# Nanobody mutations along the strand of an endonuclease domain

An arginine on a β-strand, with acidic residues close by, marks the site studied here on a bacterial endonuclease domain-containing protein. All structures and binding effects described were computed rather than observed.

Target sequence: MTPAEKLLWQEVRANKLGVRFRRQQIIAGFIVDFYCHKAALVVEVDGDIHDLQPEEDARREKVLSALGLRIVRFRNDEVVRNLSAVVRRIRKPVS

Starting nanobody: EVQLVESGGGVVQPGGSLRLSCAASGFTLSDYVMYWYRQAAGIERELIASIYRNGDTDYVDSVKGRFTISRDNSENTMYLQMNSLRAEDTGLYYCAKPRSTHPNVIYYGPDRLYWGQGTLVTVSS

In silico complex, binder last:
């Protein structure tokens, strides 16, 4: 896990937001950063400064979306610099 | 083709008000989370307000209580009501839409967004 992912994990772990999150969850062959089953929510920290391919990213979003999942994505630097705003934005879909 | 056209910017004195509009075409605005960003000179674009599909809203602390994001689904138009304007609110204001065609994908950050051309807001005495 990246430093940004570790920071976010500390805020969502142990039901801190009132729901259970899992990290590094495998869904349809993809590893997602954080997953809340109750909310059907995937949270991704875009920590890789070199995205592999736009087409691969779009295909992944299409597959996860077709499963009925909501996908929320944050930049790595936003998580590091503005963690409280990130947590607030995650709270809305899990409420 | 996705198109976003901002309007309503102008010059106002501190304490004044402006209402910005974002006319959308090529998609149904209420199917997506929509954003207002602003950019002061020499600074990266800042997300300031969001309106979600269900109508819920979110604001950064610096504008909370002064700015109100809203939409009119029949006009396919989003708005930003800006009250109690301050000099630090000066900048170019953009509306933005996620590039994803999947309505349940939300981006927080300037990557992977469609942008309008922006409308200039100047707050000066």
């Amino acid at each position: 896990m990246t430093p940004a992912e570790k920071l976010l994990w500390q805020e969502v772990r142990a039901n801190k937001l009132g729901v259970r999150f899992r990290r590094q969850q495998i869904i349809a062959g993809f590893i997602v950063d954080f997953y809340c089953h109750k909310a059907a929510l995937v949270v991704e920290v875009d920590g890789d400064i070199h995205d592999l391919q736009p087409e691969e990213d779009a295909r992944r979003e299409k597959v996860l979306s077709a499963l009925g999942l909501r996908i929320v994505r944050f930049r790595n630097d936003e998580v590091v610099r503005n963690l409280s705003a990130v947590v607030r934005r995650i709270r809305k879909p899990v409420s | 083709e996705v198109q976003l056209v901002e309007s309503g910017g102008g010059v106002v004195q501190p304490g004044g008000s402006l209402r910005l509009s974002c006319a959308a075409s090529g998609f149904t605005l209420s199917d997506y989370v929509m954003y207002w960003y602003r950019q002061a000179a020499g600074i990266e674009r800042e997300l300031i307000a969001s309106i979600y599909r269900n109508g819920d809203t979110d604001y950064v602390d610096s504008v909370k209580g002064r700015f109100t994001i809203s939409r009119d689904n029949s006009e396919n138009t989003m708005y930003l009501q800006m009250n109690s304007l301050r000099a630090e609110d000066t900048g170019l204001y953009y509306c933005a839409k996620p590039r994803s065609t999947h309505p349940n994908v939300i981006y927080y950050g300037p990557d992977r967004l469609y942008w309008g051309q922006g409308t200039l807001v100047t707050v000066s005495s």

Residues are numbered sequentially along each chain, not by an antibody scheme. In the starting model, the nanobody's third complementarity-determining region (CDR3) lay along the strand bearing that arginine, R73. Binder N104, I106 and Y108 made backbone hydrogen bonds with target I71 and R73, while CDR2 met helical target residues R88, R89 and K92. Each design was made from, and compared with, the best sequence so far, called the template.

## Design 1: Y52F

According to the prediction, the Y52F variant bound no differently from the template, which was retained. In CDR2, tyrosine had rested against target K92, whereas phenylalanine only grazed it. The hydroxyl apparently contributed little.

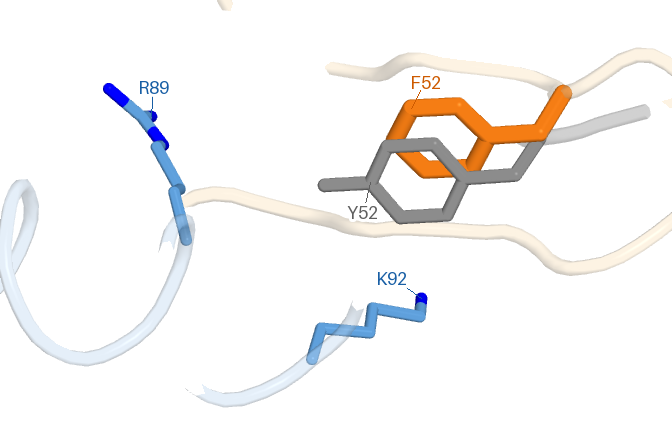
Y52F beside target R89 and K92, with the old side chain gray, the new one orange and target residues blue. Each close-up shows one of several predicted models, with close polar atoms joined by dashes; the description keeps to bonds found in a majority of the models.

## Design 2: P110Q

Checked computationally, P110Q looked like a downgrade. The CDR3 proline had lain against target R75, and the glutamine variant could not be placed reliably. Proline restricts the backbone, so it may have helped shape the loop.

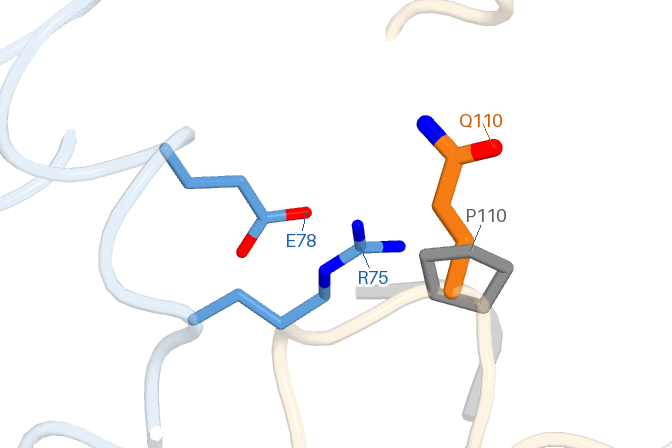
P110Q with target R75 and E78.

## Design 3: Y107W

With Y107W, predicted binding became far worse. The CDR3 tyrosine had hydrogen-bonded to target E61 and leaned on R73. Tryptophan is bulkier and lacks the hydroxyl, but without a dependable model, crowding remained only a possible explanation.

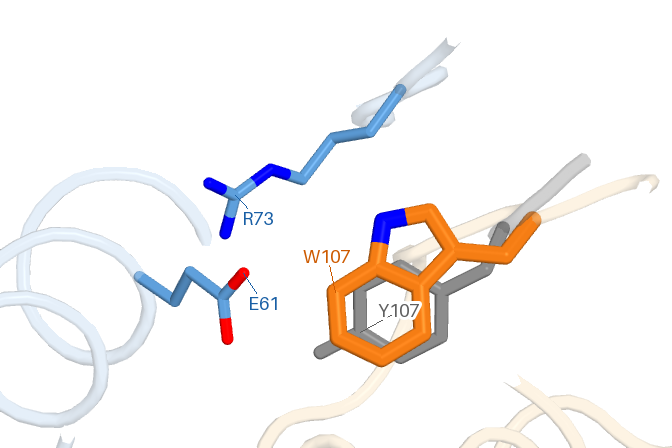
Y107W with target E61 and R73.

## Design 4: Y108W

The Y108W variant's computed binding fell far below the template's. Tyrosine had fitted against target V72, F74 and R89 while its backbone paired with R73. The variant's placement was uncertain, though a larger ring could plausibly have disturbed that pairing.

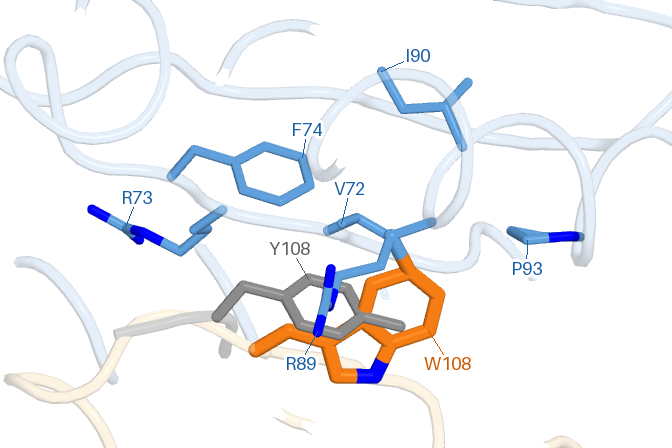
Y108W among target V72, R73, F74 and R89.

## Design 5: D111G

As a result of D111G, much predicted affinity was lost. The CDR3 aspartate had only brushed target R75, and the variant gave no trustworthy structure, so contacts did not explain the drop. Glycine may have loosened the loop or removed a useful charge attraction.

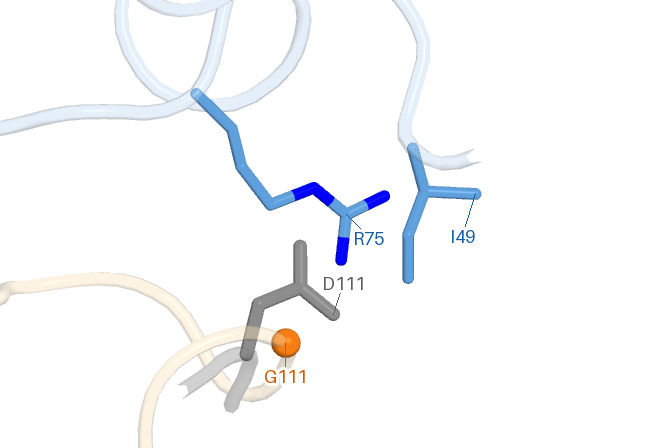
D111G with target I49 and R75.

## Design 6: G109N

For G109N, modelled binding improved relative to the template. Glycine had made no lasting contact, but asparagine hydrogen-bonded to target D46 and lay against R75. Binder R112 also settled against target D46, L52 and R73. The small amide appeared to fill a vacant polar site, and this design became the template.

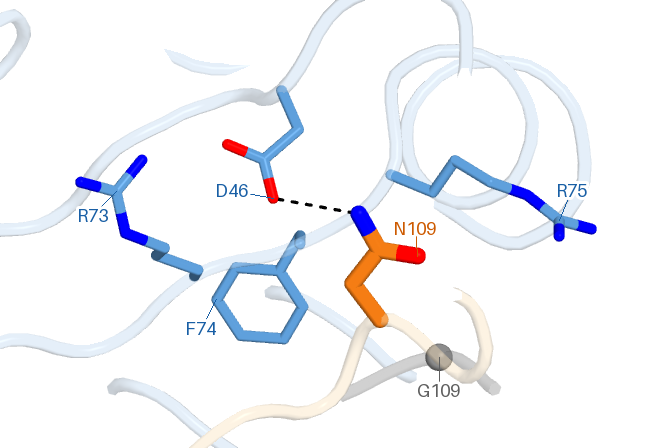
G109N with target D46, R73, F74 and R75.

## Design 7: Y52F

The prediction had Y52F, now added to G109N, binding better than the template, and it was carried forward. Tyrosine had touched target K92, while phenylalanine kept no consistent contact, leaving the gain unexplained. Comparison with design 1 suggested that a mutation's effect can depend on its background.

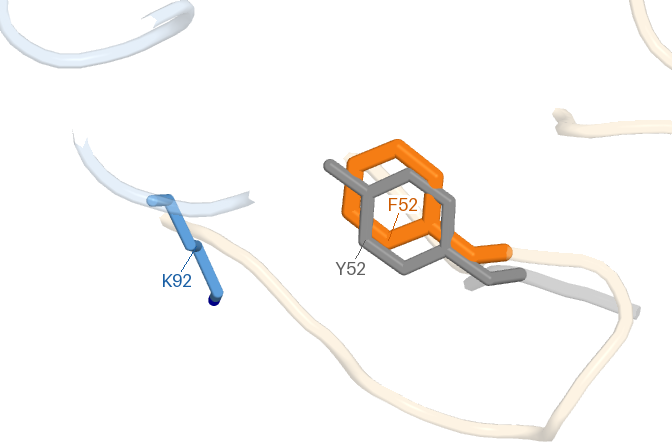
Y52F with target K92.

## Design 8: S100H

In silico, S100H appeared to be a step down. The CDR3 serine had scarcely reached target E61, and histidine instead lay against A58. Binder N109 gained contact with target F74, but binder T57 lost its backbone hydrogen bond to target K92. The ring may have shifted the nanobody's seating.

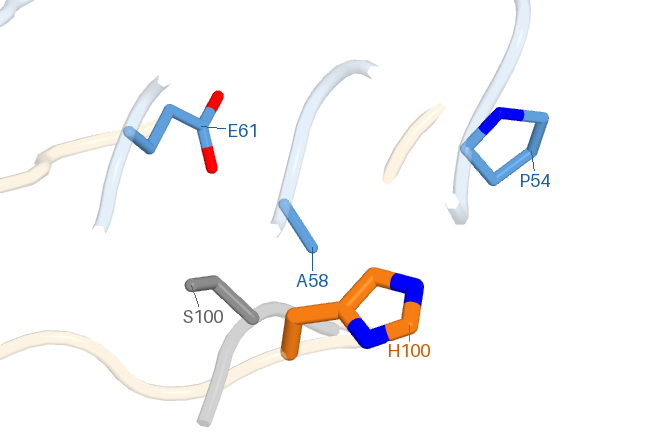
S100H with target P54, A58 and E61.

## Design 9: R112Y

When it came to R112Y, computed binding weakened greatly. The CDR3 arginine had formed salt bridges with target D46 and D57. Tyrosine contacted D46 and D51 and hydrogen-bonded to D57 and R73, but these interactions apparently could not replace a positive charge between two carboxylates.

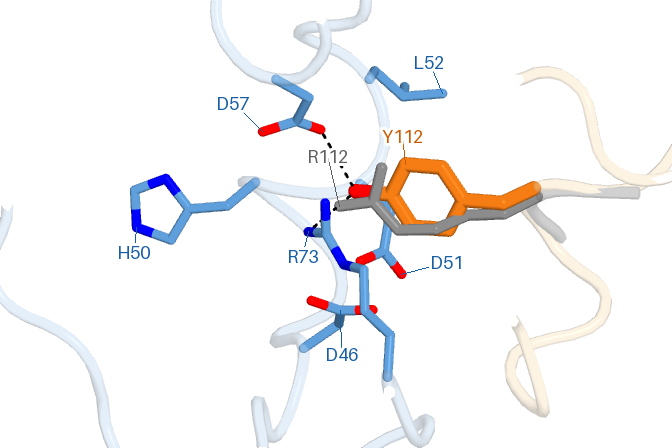
R112Y among target D46, D51, L52, D57 and R73.

## Design 10: Y107D

The Y107D variant outperformed the template in predicted binding and replaced it. Aspartate gave up tyrosine's contacts with target E61 but stayed against R73, now forming a salt bridge. Binder S100 took up hydrogen bonding to target E61, although binder E44 lost its salt bridge to target R75. Together with Y107W, this suggested that a compact anion suited R73 better than a large ring.

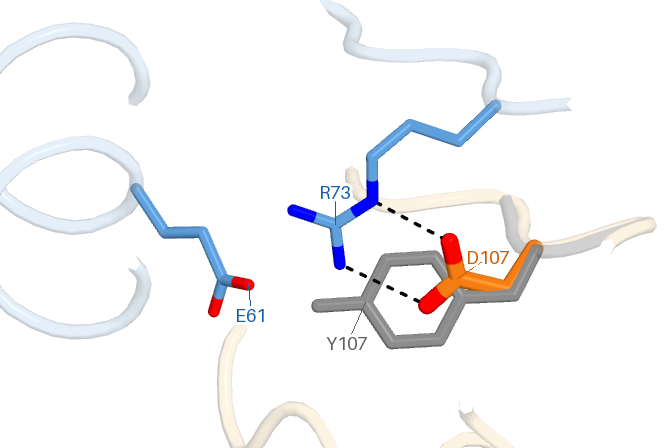
Y107D with target E61 and R73.

## Design 11: N104T

With N104T, predicted affinity was neither gained nor lost, and the template stood. Threonine kept the backbone pairing with target I71, adding a hydrogen bond to S65 and contact with R70. The backbone therefore seemed to matter more here than the choice between these side chains.

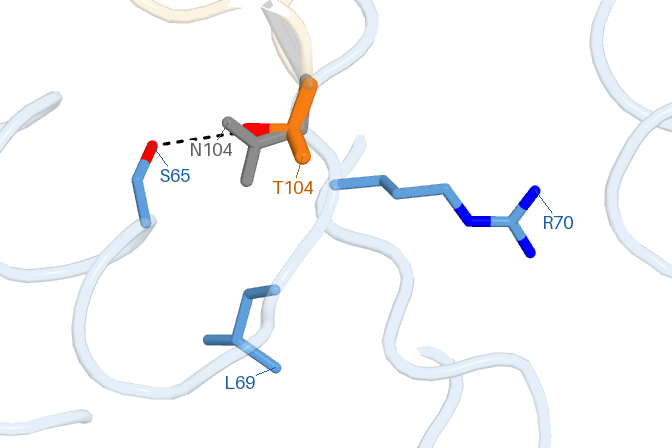
N104T with target S65, L69 and R70.

## Design 12: N109Y

Relative to the template, modelled binding deteriorated with N109Y. Tyrosine reached target L52 and the backbone of G47 and I49, but gave up asparagine's hydrogen bond to D46 and backbone pairing with R73. Binder P110 also lost contact with target R75. The longer reach probably cost a close fit along the strand.

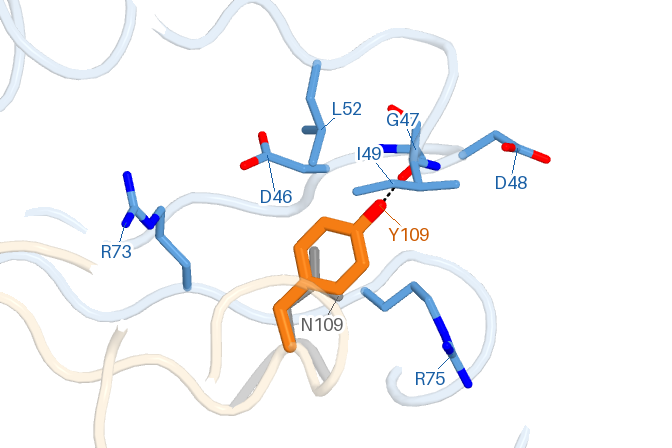
N109Y among target D46, G47, I49, L52, R73 and R75.

## Design 13: R112M

The R112M variant was predicted to bind far worse than the template. Methionine preserved contact with target L52 but lost the salt bridges to D46 and D57. Binder D107 also sat near the like-charged target D46, suggesting that arginine had helped offset a cluster of negative charges.

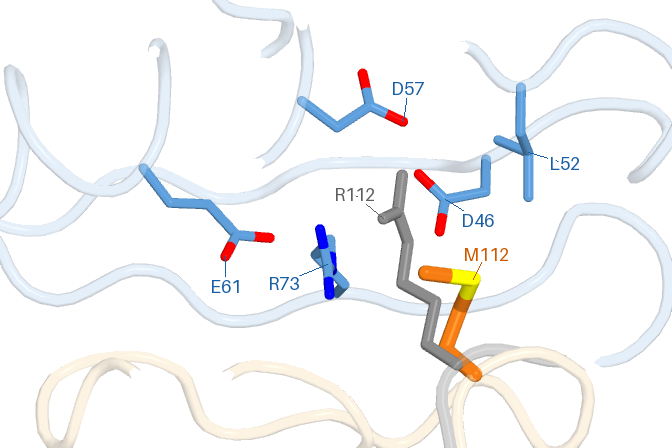
R112M among target D46, L52, D57, E61 and R73.

## Design 14: S100E

On calculation, S100E looked like a severe downgrade. Serine's hydrogen bond to target E61 gave way to two neighboring carboxylates, which presumably repelled each other. Binder H102 gained a hydrogen bond to target S65 but lost its packing against E61 and K62.

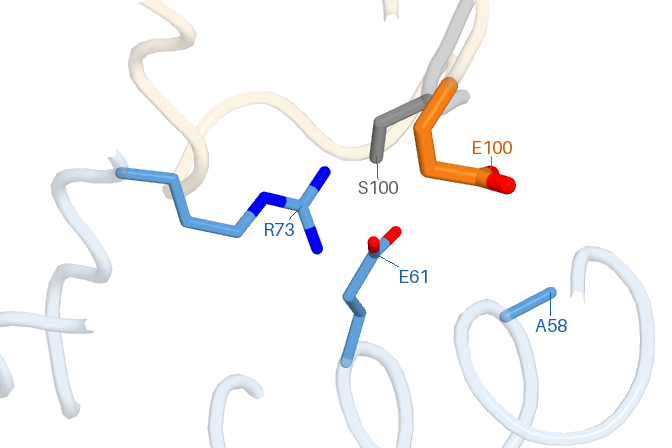
S100E with target A58, E61 and R73.

## Design 15: H102Q

For H102Q, expected binding stayed where it was, as did the template. Like histidine, glutamine lay against the target helix at E61 and K62, and it also reached S65. This CDR3 position did not appear to require a ring.

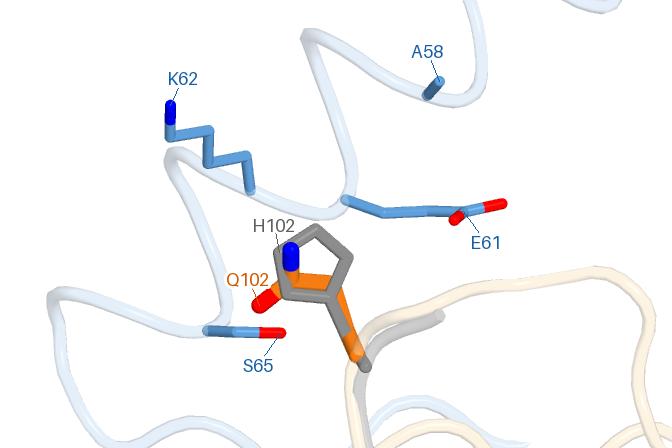
H102Q with target A58, E61, K62 and S65.

## Design 16: I106V

The I106V variant's computed binding paralleled that of the template, which was kept. Valine, one carbon smaller, lost contact with target V72 but preserved the backbone hydrogen bonds to I71 and R73. Both side chains are β-branched and favor extended strands, which may explain the tolerance.

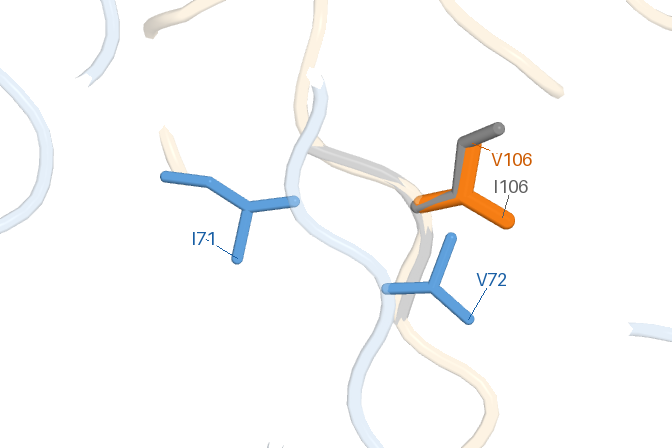
I106V with target I71 and V72.

## Design 17: R112Y

Introduced into the template carrying D107, R112Y cost a great deal of predicted affinity. Tyrosine hydrogen-bonded to target D57 and lay against R73, but both of arginine's salt bridges disappeared, and binder N109 lost packing against target D46 and F74. The missing charge again seemed the likeliest cause.

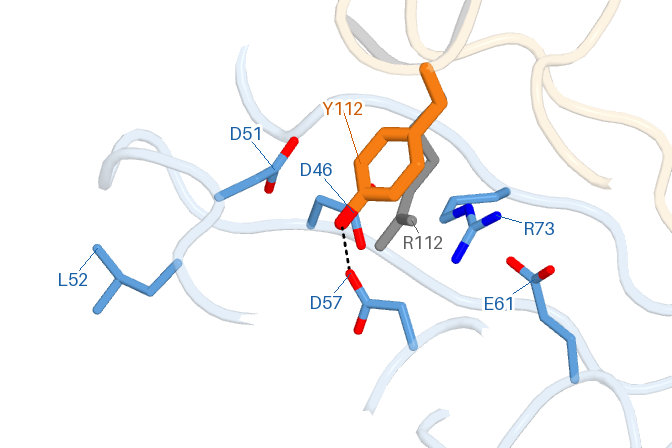
R112Y among target D46, D51, L52, D57, E61 and R73.

## Y52F/Y107D/G109N and the target's preferences

The best design overall was design 10, carrying Y52F/Y107D/G109N. It was predicted to bind far better than the starting nanobody, and its interface was modelled with confidence.

Final sequence: EVQLVESGGGVVQPGGSLRLSCAASGFTLSDYVMYWYRQAAGIERELIASIFRNGDTDYVDSVKGRFTISRDNSENTMYLQMNSLRAEDTGLYYCAKPRSTHPNVIDYNPDRLYWGQGTLVTVSS

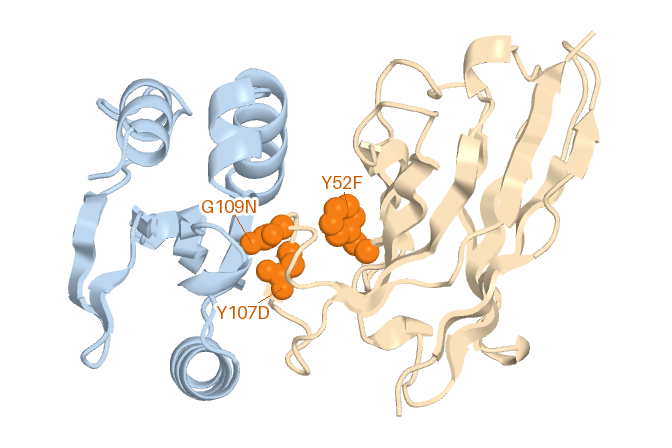
The final complex, with the target pale blue, the binder pale orange and side chains that differ from the start shown as orange spheres.

The predictions favored a CDR3 whose backbone paired with target I71 and R73 through binder positions 104, 106, 108 and 109. Around this pairing, they preferred complementary polar side chains: aspartate at 107 for target R73, asparagine at 109 for target D46, and arginine at 112 for target D46 and D57.

They also favored keeping the binder's small S100 beside target E61, its Y108 against target V72, F74 and R89, and its P110 and D111 beside target R75, with which D111 formed a salt bridge in the final model. Binder positions 102, 104 and 106 tolerated the modest changes tried, while phenylalanine at 52 helped only once N109 was present.

By the same predictions, the binder changes to avoid were tryptophan at 107 or 108, a bulky ring at 100 or 109, an acid at 100, more flexible residues at 110 or 111, and loss of the positive charge at 112.